User: The target is the TipAS antibiotic-recognition domain-containing protein from Mycobacteriaceae, and the binder is an antibody Fv. Residues are numbered sequentially along each chain.
Target: MLRLLRDGVAADDPETFAVLDDDLALQRKLWSPDKASYIALAEALQEPSDLRSHYDAQDPRLAGYLREAMLAYANTRMQ
Starting VH and VL: VH: EVQLVESGGGLVQPGGSLRLSCAASGFSIEFLFMHWVRQAPGKGLEWVAVIYPLDGKTAYADSVKGRFTISADTSKNTAYLQMNSLRAEDTAVYYCARNNFGFPGILAYWGQGTLVTVSS VL: DIQMTQSPSSLSASVGDRVTITCRASQDIDYMLAWYQQKPGKAPKLLIYSASTLQSGVPSRFSGSGSGTDFTLTISSLQPEDFATYYCQQGDEYPLTFGQGTKVEIK

Computed backbone of the complex, before any changes:
């Protein structure tokens, strides 16, 4: 995801969706979210937390970019 | 600042029950996978159970399925392990652990553990 | 269930030695492998996740490699505080499973 952000790829681009597909496929054995749960997680990323700090350390734009990608993905690919 | 504090361990007879608590601070448990892992004296680590409070989904090791129930109270930021029909082989230190974000099965933060002894 | 097999079960080493511990999964777990350090009377501490990613605050002398079924933890120059038991753990599917542990002792 960080590379796509730095390359200027739009958050709703098929490339960001492919990364989210891969992440969800790896997690599917342990967690398979519904649309509402995925949106809730995307919004929770914006709150001050260890998770937010993890993304901020890589690039201050990354948490917001990830939120936008997850929302676009949930609204177009999830039930 | 992330802390997990287990409590509720003690001595109990076979067939008895015990409820463990895992009080969390420095983060909200709602969006994190909360696990219980146990370690019998002098033995290795055994995963016991998980809850994801966001959607309430759980999973259990076969050795405890039907006897143990994991739950969470997000208003108290606390996870619980209800242990029923206890057996001698359930004797262990019980650790509460939290995942690393994006990695449900990776146990990034651990409490100090609470000892459960099942003996007649 | 995925069985995790560590080798060796124990080893003796001196400060400054390179230490290598291996872990084999009974099926392909991709990169869903973590390494933990545990000292007597303490909780386990996460060292490595996703096979090779160093957890924040862990010294750079620790490294992990591998994917699929074969994984390695390396300590490049053993320090006095590194004498402990090390566990690998798969995070690919439930039940989560650990290796039996490797005890690293002072020579």
The structures and every effect on binding come from a prediction model, so they are reasonable guesses, not measurements. If Y109->E went into VH, would the complex be more or less stable?

Expert: About equally stable, by prediction. Y109 sits in CDR-H3 and only grazes the target's D50; E109 has no lasting contact. Elsewhere, VH F31 gains packing on the target's L41. Probably little changes because Y109 contributes little here. The working design stays as it was.

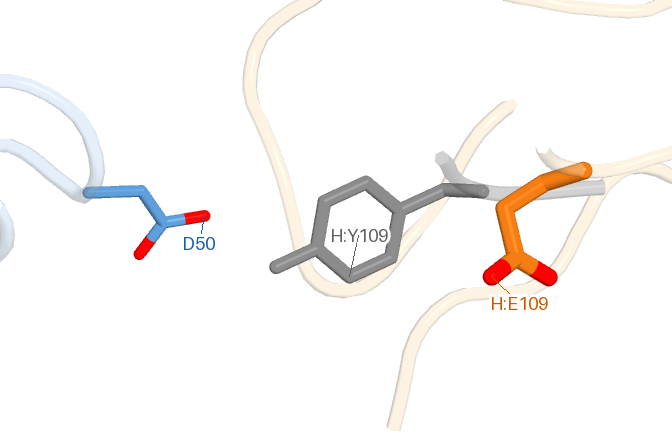
VH Y109->E beside the target's D50: old side chain gray, new one orange, target blue. Each close-up shows one of several predicted models, with close polar atoms joined by dashes; a bond that most other predictions lack is treated as absent in the text.

User: Predict the direction in which E93->F in VL shifts affinity.

Expert: Downward; the predicted affinity drops. E93, in CDR-L3, packs on the target's K29 and forms a salt bridge with it. Phenylalanine has no charge to offer that lysine, which likely explains the loss, though the model can't place the variant reliably enough to show new contacts. E93 stays.

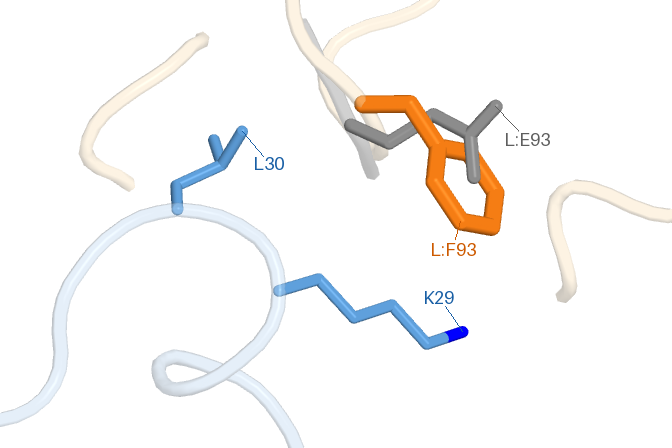
VL E93->F near the target's K29 and L30.

User: Tell me plainly whether F31->E in VH together with E93->Y in VL helps or harms binding.

Expert: Harms, the model predicts. F31, in CDR-H1, packs on the target's A40 and A44, while VL E93 holds K29. The replacements put a charge where a greasy ring sat and remove the charge that paired with K29. Either could plausibly hurt, but the pair can't be separated, and its modelled pose is unreliable. Neither is kept.

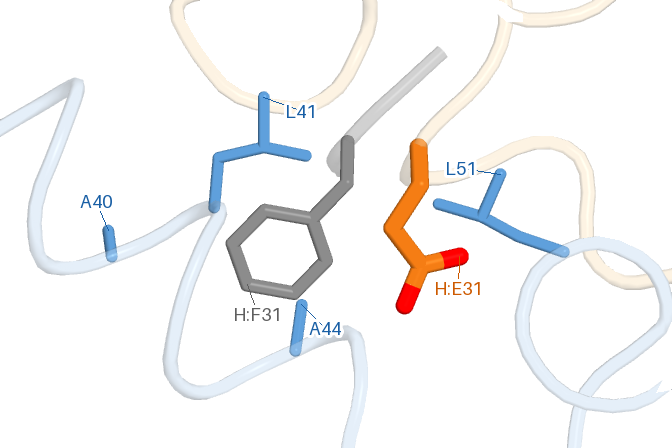
VH F31->E near the target's A40, L41, A44 and L51.

User: If VH took Y52->F and G102->L together, would the complex be more or less stable?

Expert: More stable, by prediction. In CDR-H2, F52 packs on the target's W31 just as Y52 did. In CDR-H3, G102 brushes the target's Q27; L102 also comes near H54 and Y55. The larger, greasy side chain may help, but the two replacements arrive together, so neither earns the credit alone. Both enter the working design.

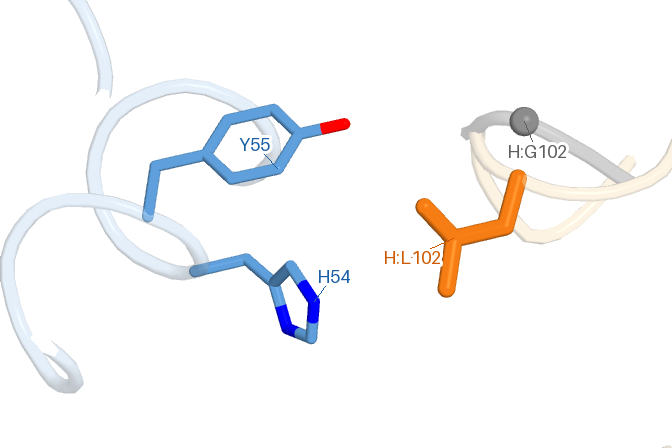
VH G102->L near the target's H54 and Y55.

User: Which way would F33->Y plus L54->H in VH shift affinity?

Expert: Downward, and by a large predicted margin. F33 in CDR-H1 packs on the target's W31; L54 in CDR-H2 packs on S37 and A40. Both replacements add polarity to greasy contacts, a possible cause, but the model finds no trustworthy pose and can't say which matters more. The working design keeps F33 and L54.

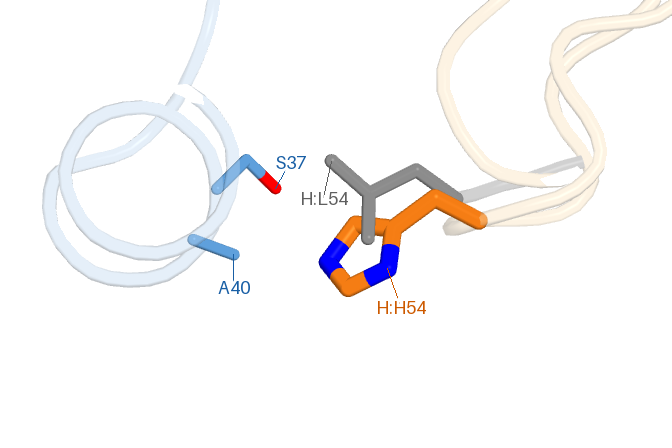
VH L54->H near the target's S37 and A40, with the variant laid onto the earlier design's pose.

User: Does F101->L with P104->R, both in CDR-H3, help or harm?

Expert: Harms, by prediction, even though the contacts look richer. L101 still packs on the target's D50 and L51, as F101 did. R104 keeps P104's packing on Q27 and L30, reaches W31 and adds hydrogen bonds to Q27. Those gains don't explain the result; perhaps the smaller L101 fills its site less well. Both replacements are dropped.

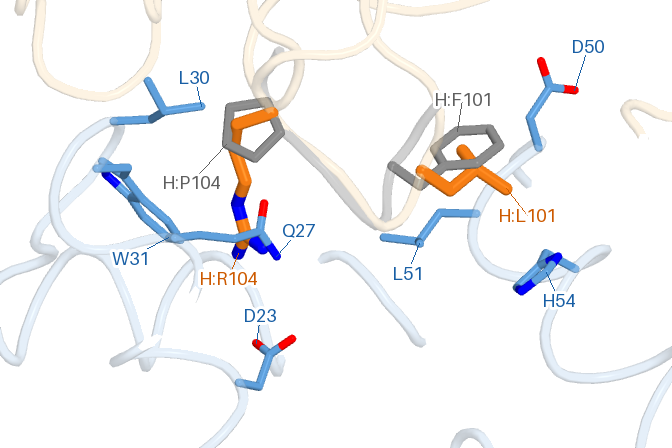
VH P104->R and F101->L among target residues including Q27, L30, W31, D50 and L51.

User: What if L54->G goes into VH alone: more or less stable?

Expert: Less stable, the model expects. L54 packs on the target's S37 and A40, and G54 has no steady contact there. VH D55 also loses its hydrogen bond to W31. With no side chain, glycine can't fill the space leucine occupied, the likeliest reason for the drop. L54 remains.

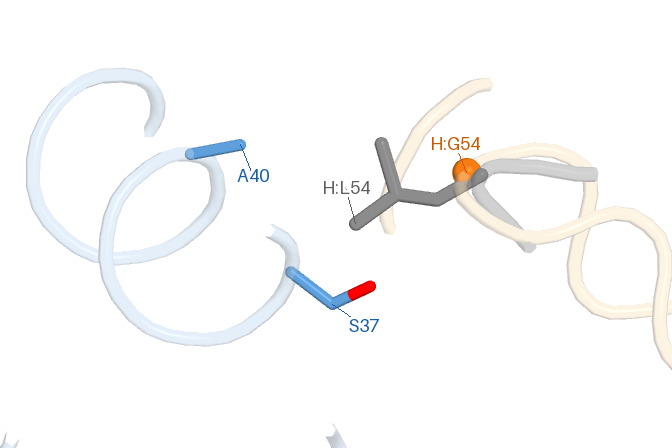
VH L54->G near the target's S37 and A40.

User: Predict the direction for F52->Y in VH with D30->I in VL.

Expert: Neither direction; predicted affinity is roughly unchanged. Y52 packs on the target's W31 as F52 does, and in CDR-L1, I30 touches L26 as lightly as D30 did. VH D55 loses its hydrogen bond to W31, apparently at little net cost. Either aromatic ring seems to suit W31, though the paired edit clouds that reading. F52 and D30 stay.

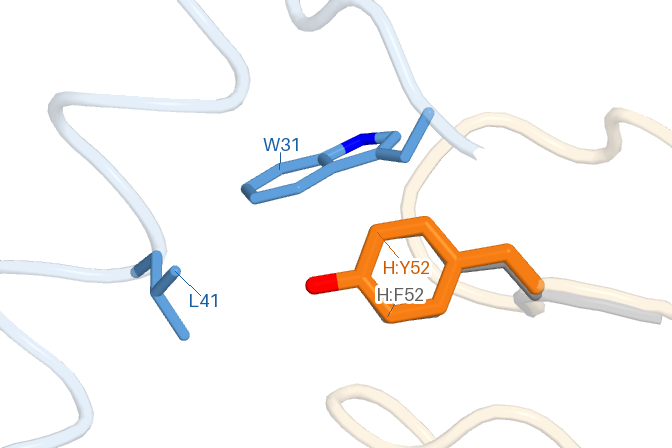
VH F52->Y near the target's W31 and L41.

User: Would L54->R with P104->G in VH help or harm?

Expert: Harms, by prediction. R54 only skims the target's A36, S37 and A40, where L54 packed; G104 merely touches Q27 and L30, where P104 packed. VH V2, a framework residue, picks up packing on D50, but this doesn't make up for it. Weakened packing at both sites probably contributes, in unknown shares. The working design is unchanged.

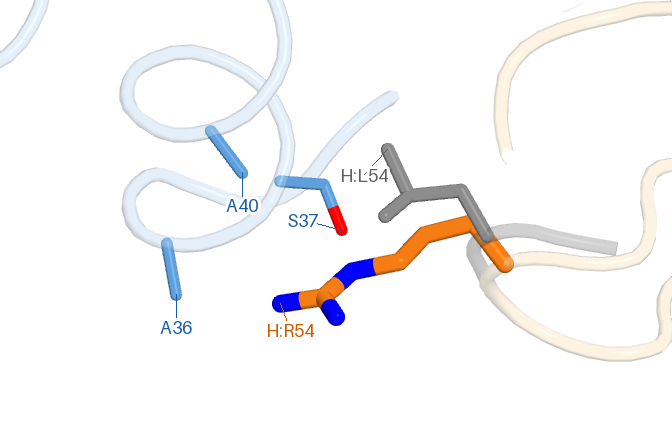
VH L54->R near the target's A36, S37 and A40.

User: And F52->H with L54->F, both in CDR-H2: more or less stable?

Expert: About equally stable in the model. H52 still packs on the target's W31, and F54 still packs on S37 and A40. Both new side chains are aromatic rings, which likely lets them preserve these contacts. With no predicted gain, F52 and L54 are retained.

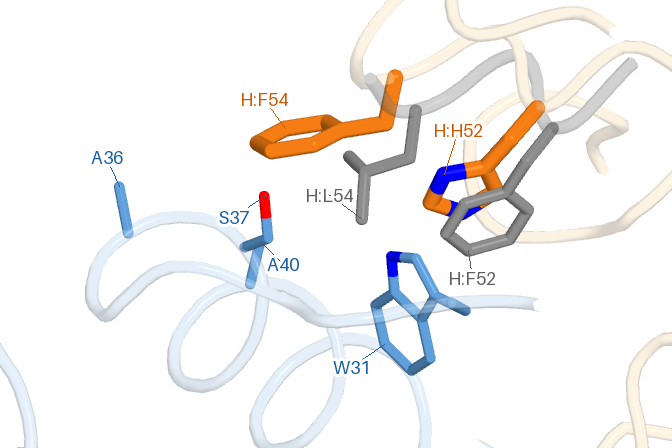
VH L54->F and F52->H near the target's W31, A36, S37 and A40.

User: Predict the shift from L32->F in CDR-H1 plus D55->A in CDR-H2.

Expert: Upward, with a large predicted gain in affinity. Position 32 has no steady target contact before or after. D55 gives up its hydrogen bond to the target's W31, and A55 packs on that ring instead. VH L54 now also reaches L41, K57 packs on W31, and Y109 hydrogen-bonds to D50. Meanwhile, VL E93 loses its packing and salt bridge with K29. Small, greasy alanine may suit the tryptophan better than a charged side chain, but F32's share is unknown. Both replacements join the working design.

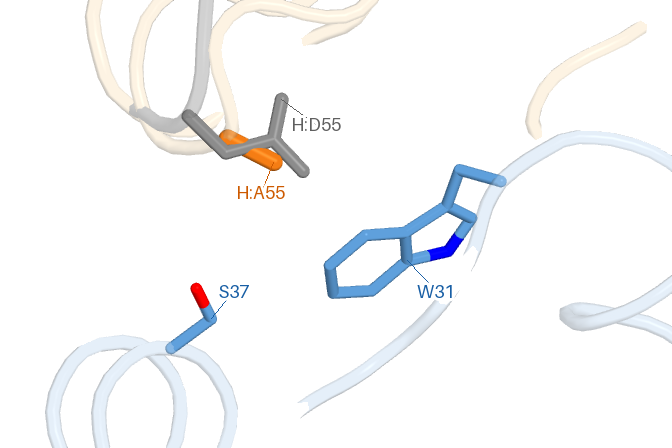
VH D55->A near the target's W31 and S37.

User: Does L102->H in VH help or harm now?

Expert: Harms, by prediction. The backbone at 102 keeps its hydrogen bond to the target's Q27, and H102 adds one to Y55. VH V2, VH F32 and VL Y31 also gain packing, on D50, L51 and L26 respectively. The contacts don't account for the drop; the cost of burying a more polar side chain is one possibility. L102 stays.

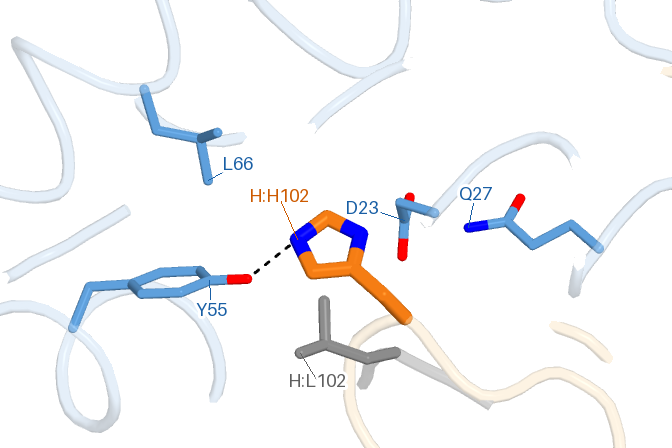
VH L102->H near the target's D23, Q27, Y55 and L66.

User: If L102->I in VH came with E93->Q in VL, would stability change?

Expert: Hardly; the model calls the complex about equally stable. I102 keeps the backbone hydrogen bond to the target's Q27 and packs on L51. Q93, like E93 in this design, only grazes L30. Since E93 no longer pairs with K29, removing its charge probably costs little. Neither replacement is adopted.

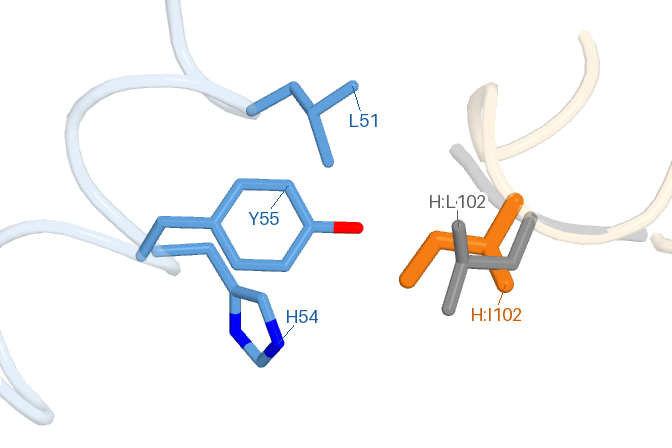
VH L102->I near the target's L51, H54 and Y55.

User: Try L54->G in VH again, now in this working design. Which direction?

Expert: Downward, with a large predicted loss. L54 now packs on the target's S37, A40 and L41, so glycine has more contact to forfeit, a plausible reason for the size of the drop. The model can't settle on a reliable pose for G54. Leucine is kept.

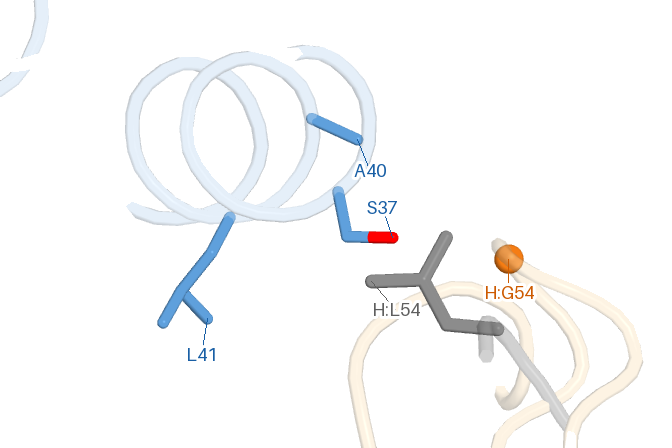
VH L54->G near the target's S37, A40 and L41.

User: Does F32->M with R98->E in VH help or harm?

Expert: Harms, and the predicted damage is large. R98, in CDR-H3, forms a salt bridge with the target's D50; E98 has no steady contact. Like charges repel, so E98 is the likelier culprit, though M32 came with it. Hydrogen bonds from the L102 backbone to Q27 and from VL Y94 to L30's backbone also vanish. New contacts from VH V2, N100 and F101 don't compensate. F32 and R98 stay.

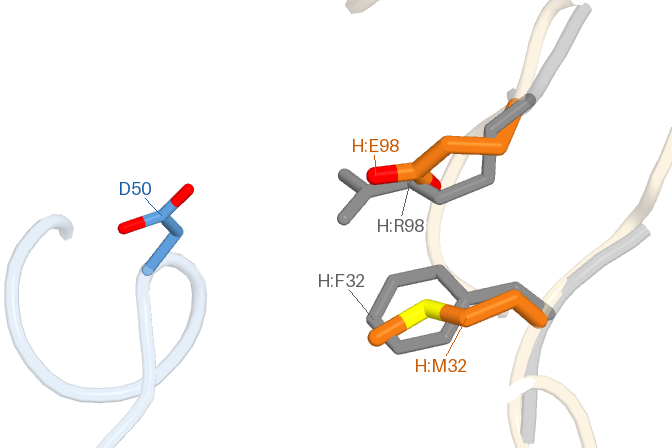
VH R98->E and F32->M, with the target's D50.

User: If N100->V went into CDR-H3, would the complex be more or less stable?

Expert: More stable, by prediction. Neither N100 nor V100 steadily touches the target, so any benefit is indirect. The neighbouring F101 gains packing on the target's L45 and Y55, and V2 packs on D50, while F31 loses L41. Valine may favor a loop shape that seats F101 better, but the contacts can't prove it. V100 joins the working design.

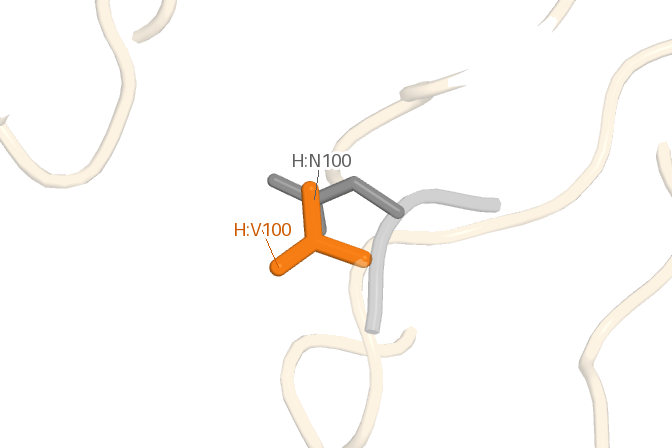
VH N100->V, with no target residue close enough to be drawn.

User: Where does that leave the design?

Expert: This last working design is the best overall, with a large predicted improvement over the start. It carries L32->F, Y52->F, D55->A, N100->V and G102->L, all in VH.
Final VH and VL: VH: EVQLVESGGGLVQPGGSLRLSCAASGFSIEFFFMHWVRQAPGKGLEWVAVIFPLAGKTAYADSVKGRFTISADTSKNTAYLQMNSLRAEDTAVYYCARNVFLFPGILAYWGQGTLVTVSS VL: DIQMTQSPSSLSASVGDRVTITCRASQDIDYMLAWYQQKPGKAPKLLIYSASTLQSGVPSRFSGSGSGTDFTLTISSLQPEDFATYYCQQGDEYPLTFGQGTKVEIK

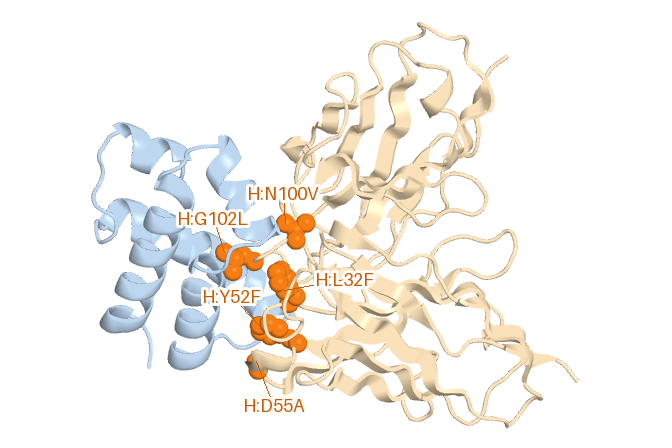
The whole final complex, target pale blue and binder pale orange, with side chains that differ from the start as orange spheres.

User: So what does this target want from a binder?

Expert: The predictions favor a greasy, well-filled VH surface with a few well-placed charges. Around the target's W31, they favor aromatic rings at VH 33 and 52 and small alanine at 55. Tyrosine and histidine at 52 also appear tolerable, though each was tested with another edit.

VH 54 needs a bulky, greasy side chain against S37, A40 and L41. Leucine serves, and phenylalanine held up in a paired variant. Glycine is the clearest thing to avoid, losing both times it was tried alone; arginine and histidine also lost, but in pairs. F31 packs on A40 and A44, and glutamate there fared badly in a pair.

In CDR-H3, R98 suits the acidic D50, and an acid there looks risky. F101 fills a pocket lined by L41, L45, L51 and Y55. Leucine at 102 is favored over histidine, with isoleucine a possible substitute. P104 packs on Q27 and L30; arginine and glycine there both appeared in losing pairs.

On VL, D92 pairs with K29, and Y94 packs on L30 and hydrogen-bonds to its backbone. E93 matters less once its own link to K29 is gone, though phenylalanine there was unfavorable in the starting design. Finally, extra contacts alone don't guarantee stronger predicted binding: P104->R with F101->L, and L102->H, both gained some and still ranked lower.